# Nanobody variants against a Bacteroidota STAS domain-containing protein

The nanobody covered a surface near the C-terminus of a STAS domain-containing protein from Bacteroidota, made up mainly of a short strand, its flanking loops and the following helix.

Target: MQEFFKDKSAHVYYDATLDTLFLVYTGKVQNDQQFITINTAVLAAFTKLNTQKFVADIRKMGIISVASQNWVIANLLPGMVKHLKGKMLYHAQVVDPSEILSKVSANNIKDRSKQVATGFEVVQFSDEEKLKEYLKSVD

Starting nanobody: QLQLVESGGGLVQAGGSMRLSCAASGSIGTYEMGWHRQAPGKQRELVAAILSKKIKYDDSVKGRFTISRDNTKNTVYLQMNSLKVEDTAVYYCARKTPSDADPRTYWGQGTQVTVSS

In silico complex, binder last:
Amino acid sequence: MQEFFKDKSAHVYYDATLDTLFLVYTGKVQNDQQFITINTAVLAAFTKLNTQKFVADIRKMGIISVASQNWVIANLLPGMVKHLKGKMLYHAQVVDPSEILSKVSANNIKDRSKQVATGFEVVQFSDEEKLKEYLKSVD
Amino acid sequence: QLQLVESGGGLVQAGGSMRLSCAASGSIGTYEMGWHRQAPGKQRELVAAILSKKIKYDDSVKGRFTISRDNTKNTVYLQMNSLKVEDTAVYYCARKTPSDADPRTYWGQGTQVTVSS
Repeated sequence: MQEFFKDKSAHVYYDATLDTLFLVYTGKVQNDQQFITINTAVLAAFTKLNTQKFVADIRKMGIISVASQNWVIANLLPGMVKHLKGKMLYHAQVVDPSEILSKVSANNIKDRSKQVATGFEVVQFSDEEKLKEYLKSVD
Repeated sequence: QLQLVESGGGLVQAGGSMRLSCAASGSIGTYEMGWHRQAPGKQRELVAAILSKKIKYDDSVKGRFTISRDNTKNTVYLQMNSLKVEDTAVYYCARKTPSDADPRTYWGQGTQVTVSS
């Protein structure tokens, strides 16, 4: 495990076994500045790696503003796609079905991200073993 | 709206071969693509599925059928060899998100495959 960023709300690390960059929220995001700081670190980490796989575990993230959602669509995902130079980005979200407010933000990002690249779509999981199966299948 | 169009079905003698094609009106790259079949009086059942490099076959078709995909043409194929009368069915193309939290399946209209003895 290679750690790239950690604060009180998020942990960003690379898992070599899954060949995946993980962003795991461990607490609610307090404001847009913190959200952008975390996701800028995610993009920086991704561009240092050769993986095509990015997972955001948003179960504890809370609701985020439309401005933060816009930043993901405008900066994070396009930056990852650009880094991959035509290779497919495999992006998944880990969601908690009982966390309705976090899921609303995640669903908005998922729906709007379809415009980021032809055929690109965020895949959502609530079961970690199904997520691992997916990550191994797209190797 | 996504459309899946199957082609290549028809009548074939037992022991023969047939290739089905499924053309998608949109990208298939991040999706699980599959072939299902429904024989008269039976439930629709999985025949073969492909997600990236992972391929799955029903036991009754292993060694005889091959699924493949061409992401640049948004097309999935099913090569069927050593056909048996019991392979007679309507074959449907499916595009399924691999998500357990927001599962979606899109179906084609189906193509009839009839295997005569």

All structures and outcomes were computed, not measured, with each variant's effect inferred from how a structure prediction model rated the interface. Numbering is sequential along each chain and follows no antibody scheme. Residues belong to the nanobody unless identified as the target's.

Initially, CDR1 lay beside target G119 and E121, CDR2 met the helix around target S137, and CDR3 followed target V123 to D127. Each variant was built from and compared with the working design, the best sequence up to that point.

## Polar contacts and the loop before the strand

Y31R+D102L replaced a tyrosine that rested against and hydrogen-bonded to target E121, and an aspartate that formed a salt bridge with target K110. The variant was expected to be a far weaker binder. It could not be placed reliably, and the loss of either interaction may have been responsible.

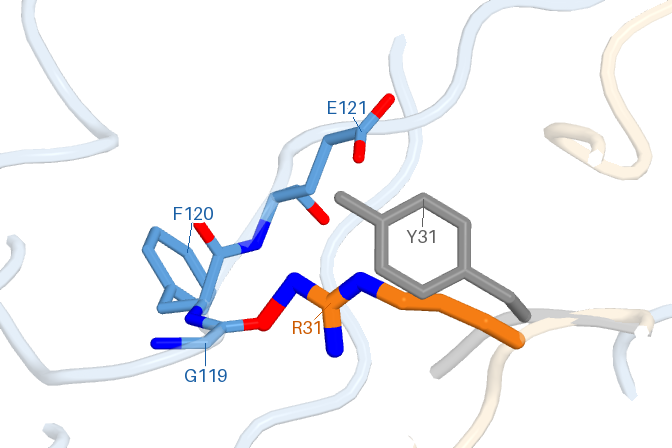
Y31R near target G119, F120 and E121, with the old side chain in gray, the new one in orange and target residues in blue. Dashes in these pictures mark polar contacts in a single prediction; only those that persist from model to model count as bonds in the text.

In T30S+S52L, the original threonine touched target M88 and hydrogen-bonded to the backbone of target G119, while the serine lay against target V138. The pair was predicted to diminish binding. No dependable geometry emerged, leaving a missing methyl group or crowding by leucine as possible causes.

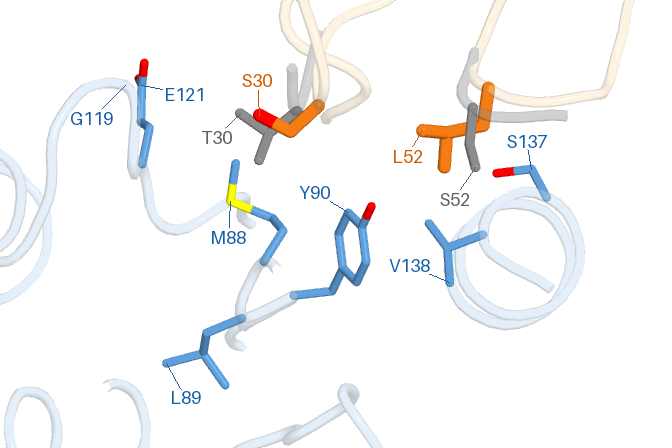
T30S and S52L with target M88, G119, S137 and V138.

## CDR2 and the C-terminal helix

S52G+K54R altered the side chains contacting target V138 and S137, respectively. This combination was predicted to boost binding and became the working design. G52 only grazed target S137, R54 brushed target E133 and S137, and L51 lost contact with target V138. These sparse contacts did not explain the gain.

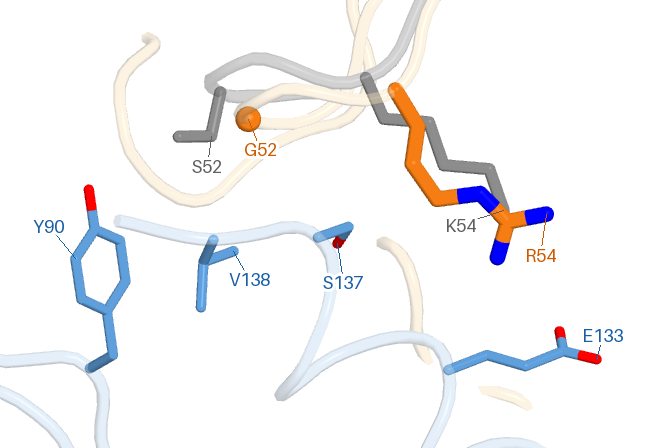
S52G and K54R with target E133, S137 and V138.

K53G+R54G removed a lysine that formed a salt bridge with target D139 and a backbone hydrogen bond with target S137, along with the lightly engaged arginine. A weaker binder was expected. Both glycines bonded to the backbone of target S137, but the salt bridge was gone, and consecutive glycines may have loosened the loop.

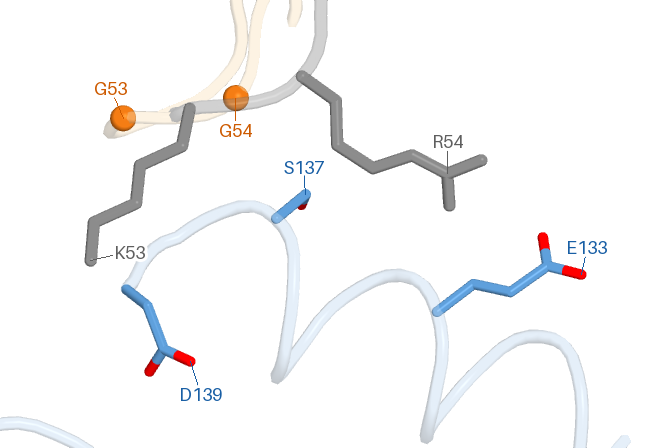
K53G and R54G with target E133, S137 and D139.

Y31R+R54I changed the tyrosine bonded to target E121 and the arginine near target E133 and S137. Binding was predicted to diminish sharply, and the model found no convincing arrangement. Both variants containing Y31R had fared poorly, suggesting that a complementary charge could not replace the aromatic ring, although neither isolated that mutation.

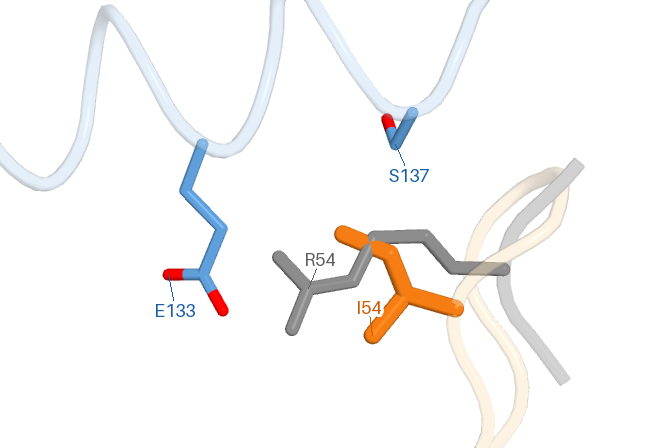
R54I beside target E133 and S137.

## The strand and neighboring nonpolar surface

A101V+R104A enlarged an alanine lying against target Q124 and F125 and shortened an arginine with no persistent target contact. Predicted binding was essentially unchanged, and neither mutation was kept. V101 additionally reached target V95 and S126, so broader contact did not guarantee improvement.

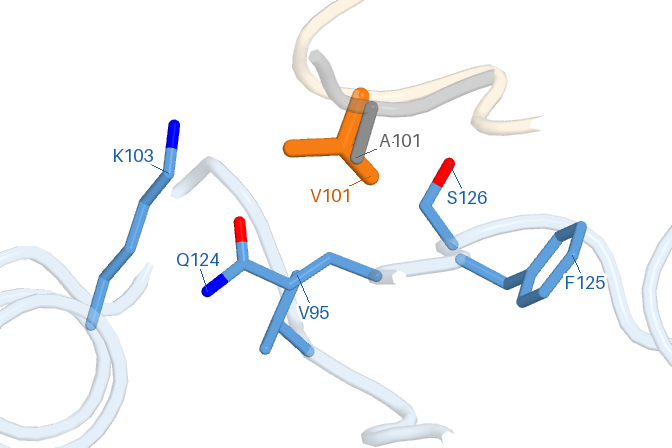
A101V with target V95, Q124, F125 and S126.

T30P+P98V replaced a threonine then touching target M88 and Y90, and a proline touching target V123 and Y134. The result was expected to be a far stronger binder, and both mutations were carried forward. The nanobody shifted, with P30 settling against target M88, E121 and V123 and hydrogen-bonding through its backbone to target Y134, which V98 also touched. S27 and G29 gained hydrogen bonds to the backbone of target F120 and G119, respectively. Meanwhile, K53 lost its bond to target S137, and D100 withdrew from target F125 and K130. Proline may have stiffened CDR1 in a suitable shape, or valine may have let CDR3 adjust; their contributions could not be separated.

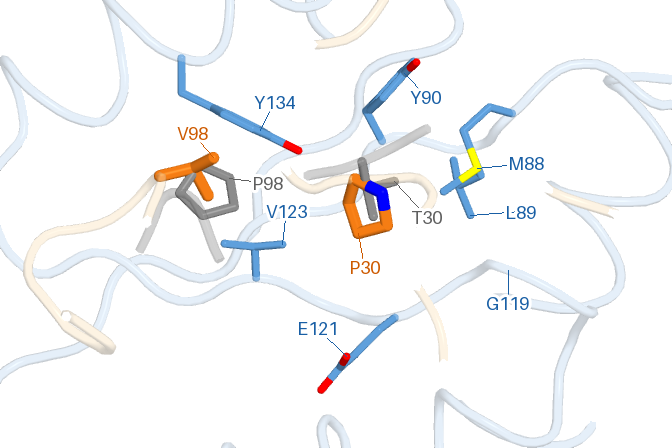
T30P and P98V with target M88, E121, V123 and Y134.

## CDR1 and the surface around target G119

G29D+R54P targeted no shared contact: G29 bonded backbone to backbone with target G119, whereas R54 now hydrogen-bonded to target S137 and the backbone of target K136. The mutations were predicted to diminish binding greatly. No trustworthy complex was obtained. Aspartate may have fitted poorly where the backbones approached, and proline could not supply arginine's side-chain hydrogen bonds.

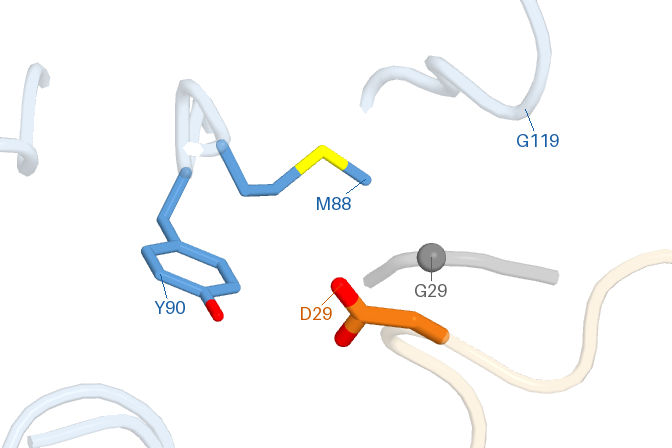
G29D near target M88, Y90 and G119.

I28L+P30G exchanged an isoleucine at the fringe of target G119 and the proline seated against target M88, E121 and V123. A much weaker binder was expected, with its placement uncertain. Glycine lacks proline's nonpolar ring and rigidity, a plausible cause, though I28L may have contributed.

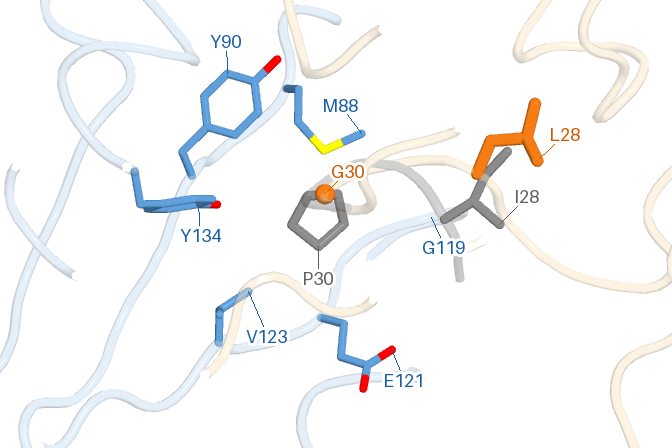
P30G and I28L with target M88, G119, E121 and V123.

I28Q+G29F changed the same isoleucine and the glycine bonded to target G119. The variant was predicted to diminish binding severely. Q28 remained peripheral and F29 reached target Y90, but S27 lost target F120 and P30 lost target M88. Although D100 regained contacts, the bulky ring may have displaced CDR1.

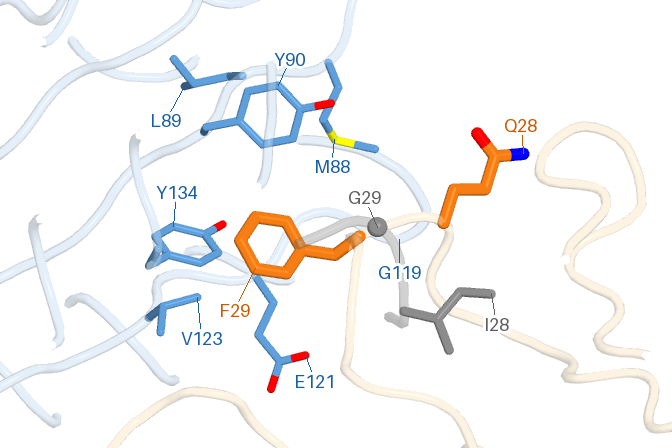
G29F and I28Q with target M88, Y90 and G119.

P30V+A101V replaced the proline against target M88, E121 and V123 and the alanine against target Q124 and F125. This variant was expected to be a weaker binder. V30 touched target Y90 instead, V101 again extended to target V95 and S126, and the hydrogen bonds from S27 and G29 disappeared. Because A101V had appeared in a neutral variant, losing proline was the likelier cause.

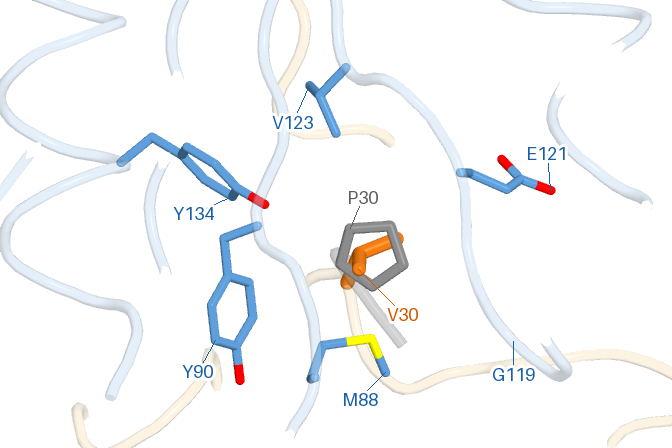
P30V with target M88, Y90, E121 and V123.

I28L+Y31V altered the isoleucine skimming target G119 and the tyrosine, which now hydrogen-bonded to target K110 and E121 and leaned on target V123. Predicted binding diminished steeply, and no reliable orientation was found. Valine has neither tyrosine's reach nor its hydroxyl, which could account for the decline, although I28L was never tested alone.

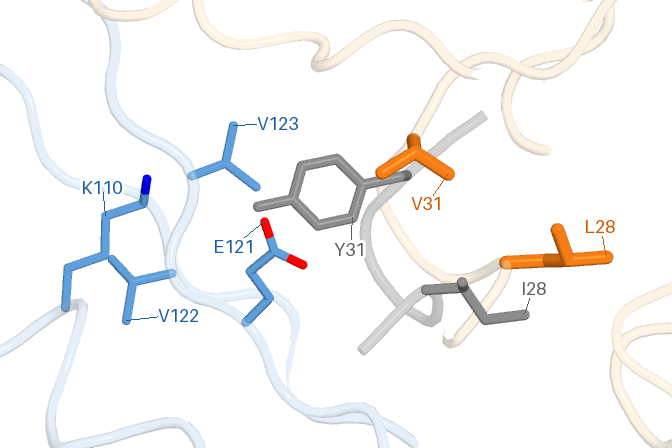
Y31V and I28L with target K110, E121 and V123.

## CDR3 and the acidic residues flanking the strand

R95Y+D100F removed an arginine salt-bridged to target E121 and an aspartate hydrogen-bonded to target S126 and the backbone of target S126 and D127. The variant was expected to be a far weaker binder. Its contacts could not be assigned with confidence. Losing these polar interactions probably outweighed any relief of repulsion between D100 and target D127.

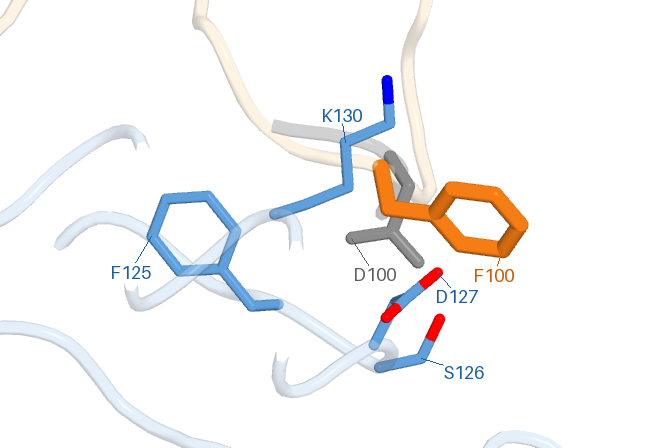
D100F with target F125, S126, D127 and K130.

## The CDR2 and CDR1 contact patches

In L51I+R54Y, the outgoing leucine rested on target S137 and V138, and the arginine hydrogen-bonded to target K136 and S137. Together the mutations were predicted to diminish binding greatly. The docking was unresolved, but branching nearer the backbone or a rigid aromatic ring may have suited the helix end poorly.

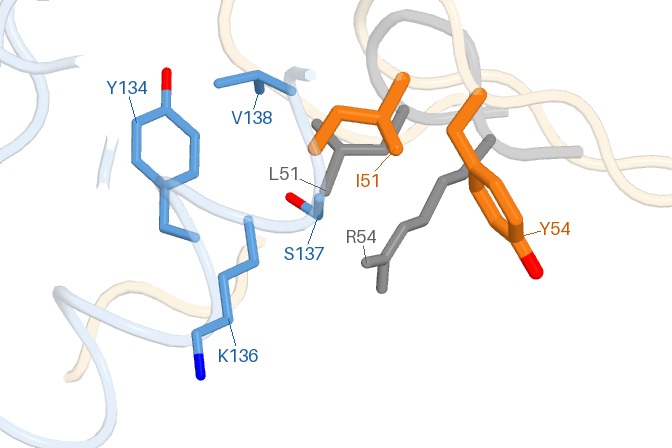
L51I and R54Y with target K136, S137 and V138.

P30W+Y31H replaced the proline contacting target M88, E121 and V123 and the tyrosine bonded to target K110 and E121. A far weaker binder was expected. W30 lay against target M88, G119 and F120 and bonded to the backbone of target L89, while H31 retained only target E121. S27 and G29 lost their hydrogen bonds, suggesting that tryptophan's new contacts came at the expense of the loop's fit.

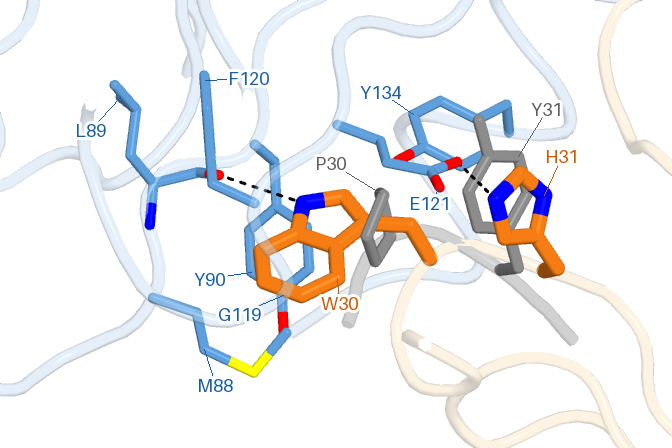
P30W and Y31H with target M88, L89, F120 and E121.

## The whole interface

The best design carried T30P+S52G+K54R+P98V and was expected to be a far stronger binder than the start. Its interface was predicted with moderate confidence.

Final nanobody: QLQLVESGGGLVQAGGSMRLSCAASGSIGPYEMGWHRQAPGKQRELVAAILGKRIKYDDSVKGRFTISRDNTKNTVYLQMNSLKVEDTAVYYCARKTVSDADPRTYWGQGTQVTVSS

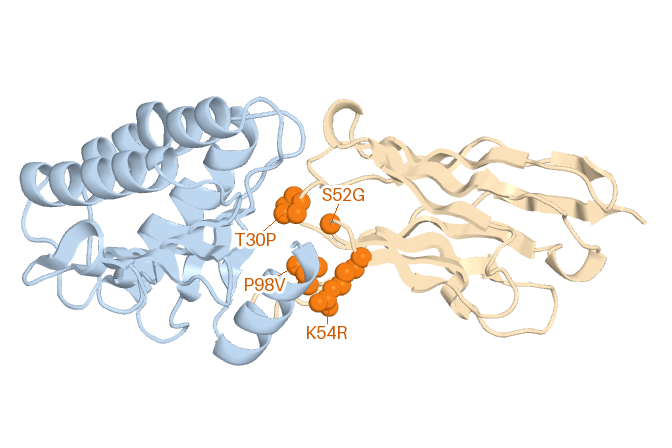
The final complex, with the target in pale blue, the nanobody in pale orange and side chains that differ from the start as orange spheres.

Because mutations came in pairs, preferences at single positions remained inferences. In CDR1, the predictions favored small S27 and G29 bonding to the target backbone, a compact, rigid P30 against target M88 and V123, and an aromatic Y31 able to hydrogen-bond to target K110 and E121. In CDR2, they favored nonpolar L51 and a long hydrogen-bond donor, R54, at the helix end, with G52 and K53 between them. In CDR3, they favored positive R95 opposite target E121, nonpolar V98 against target Y134, and small polar S99 and D100 bonding along the target backbone, while position 101 appeared to tolerate alanine or valine.

The predictions disfavored variants with bulky residues at 29 or 30, replacements for P30 or Y31, further glycines in CDR2, or loss of the charged CDR3 contacts. They consistently preferred keeping CDR1's hydrogen bonds to the target backbone over trading them for new side-chain contacts.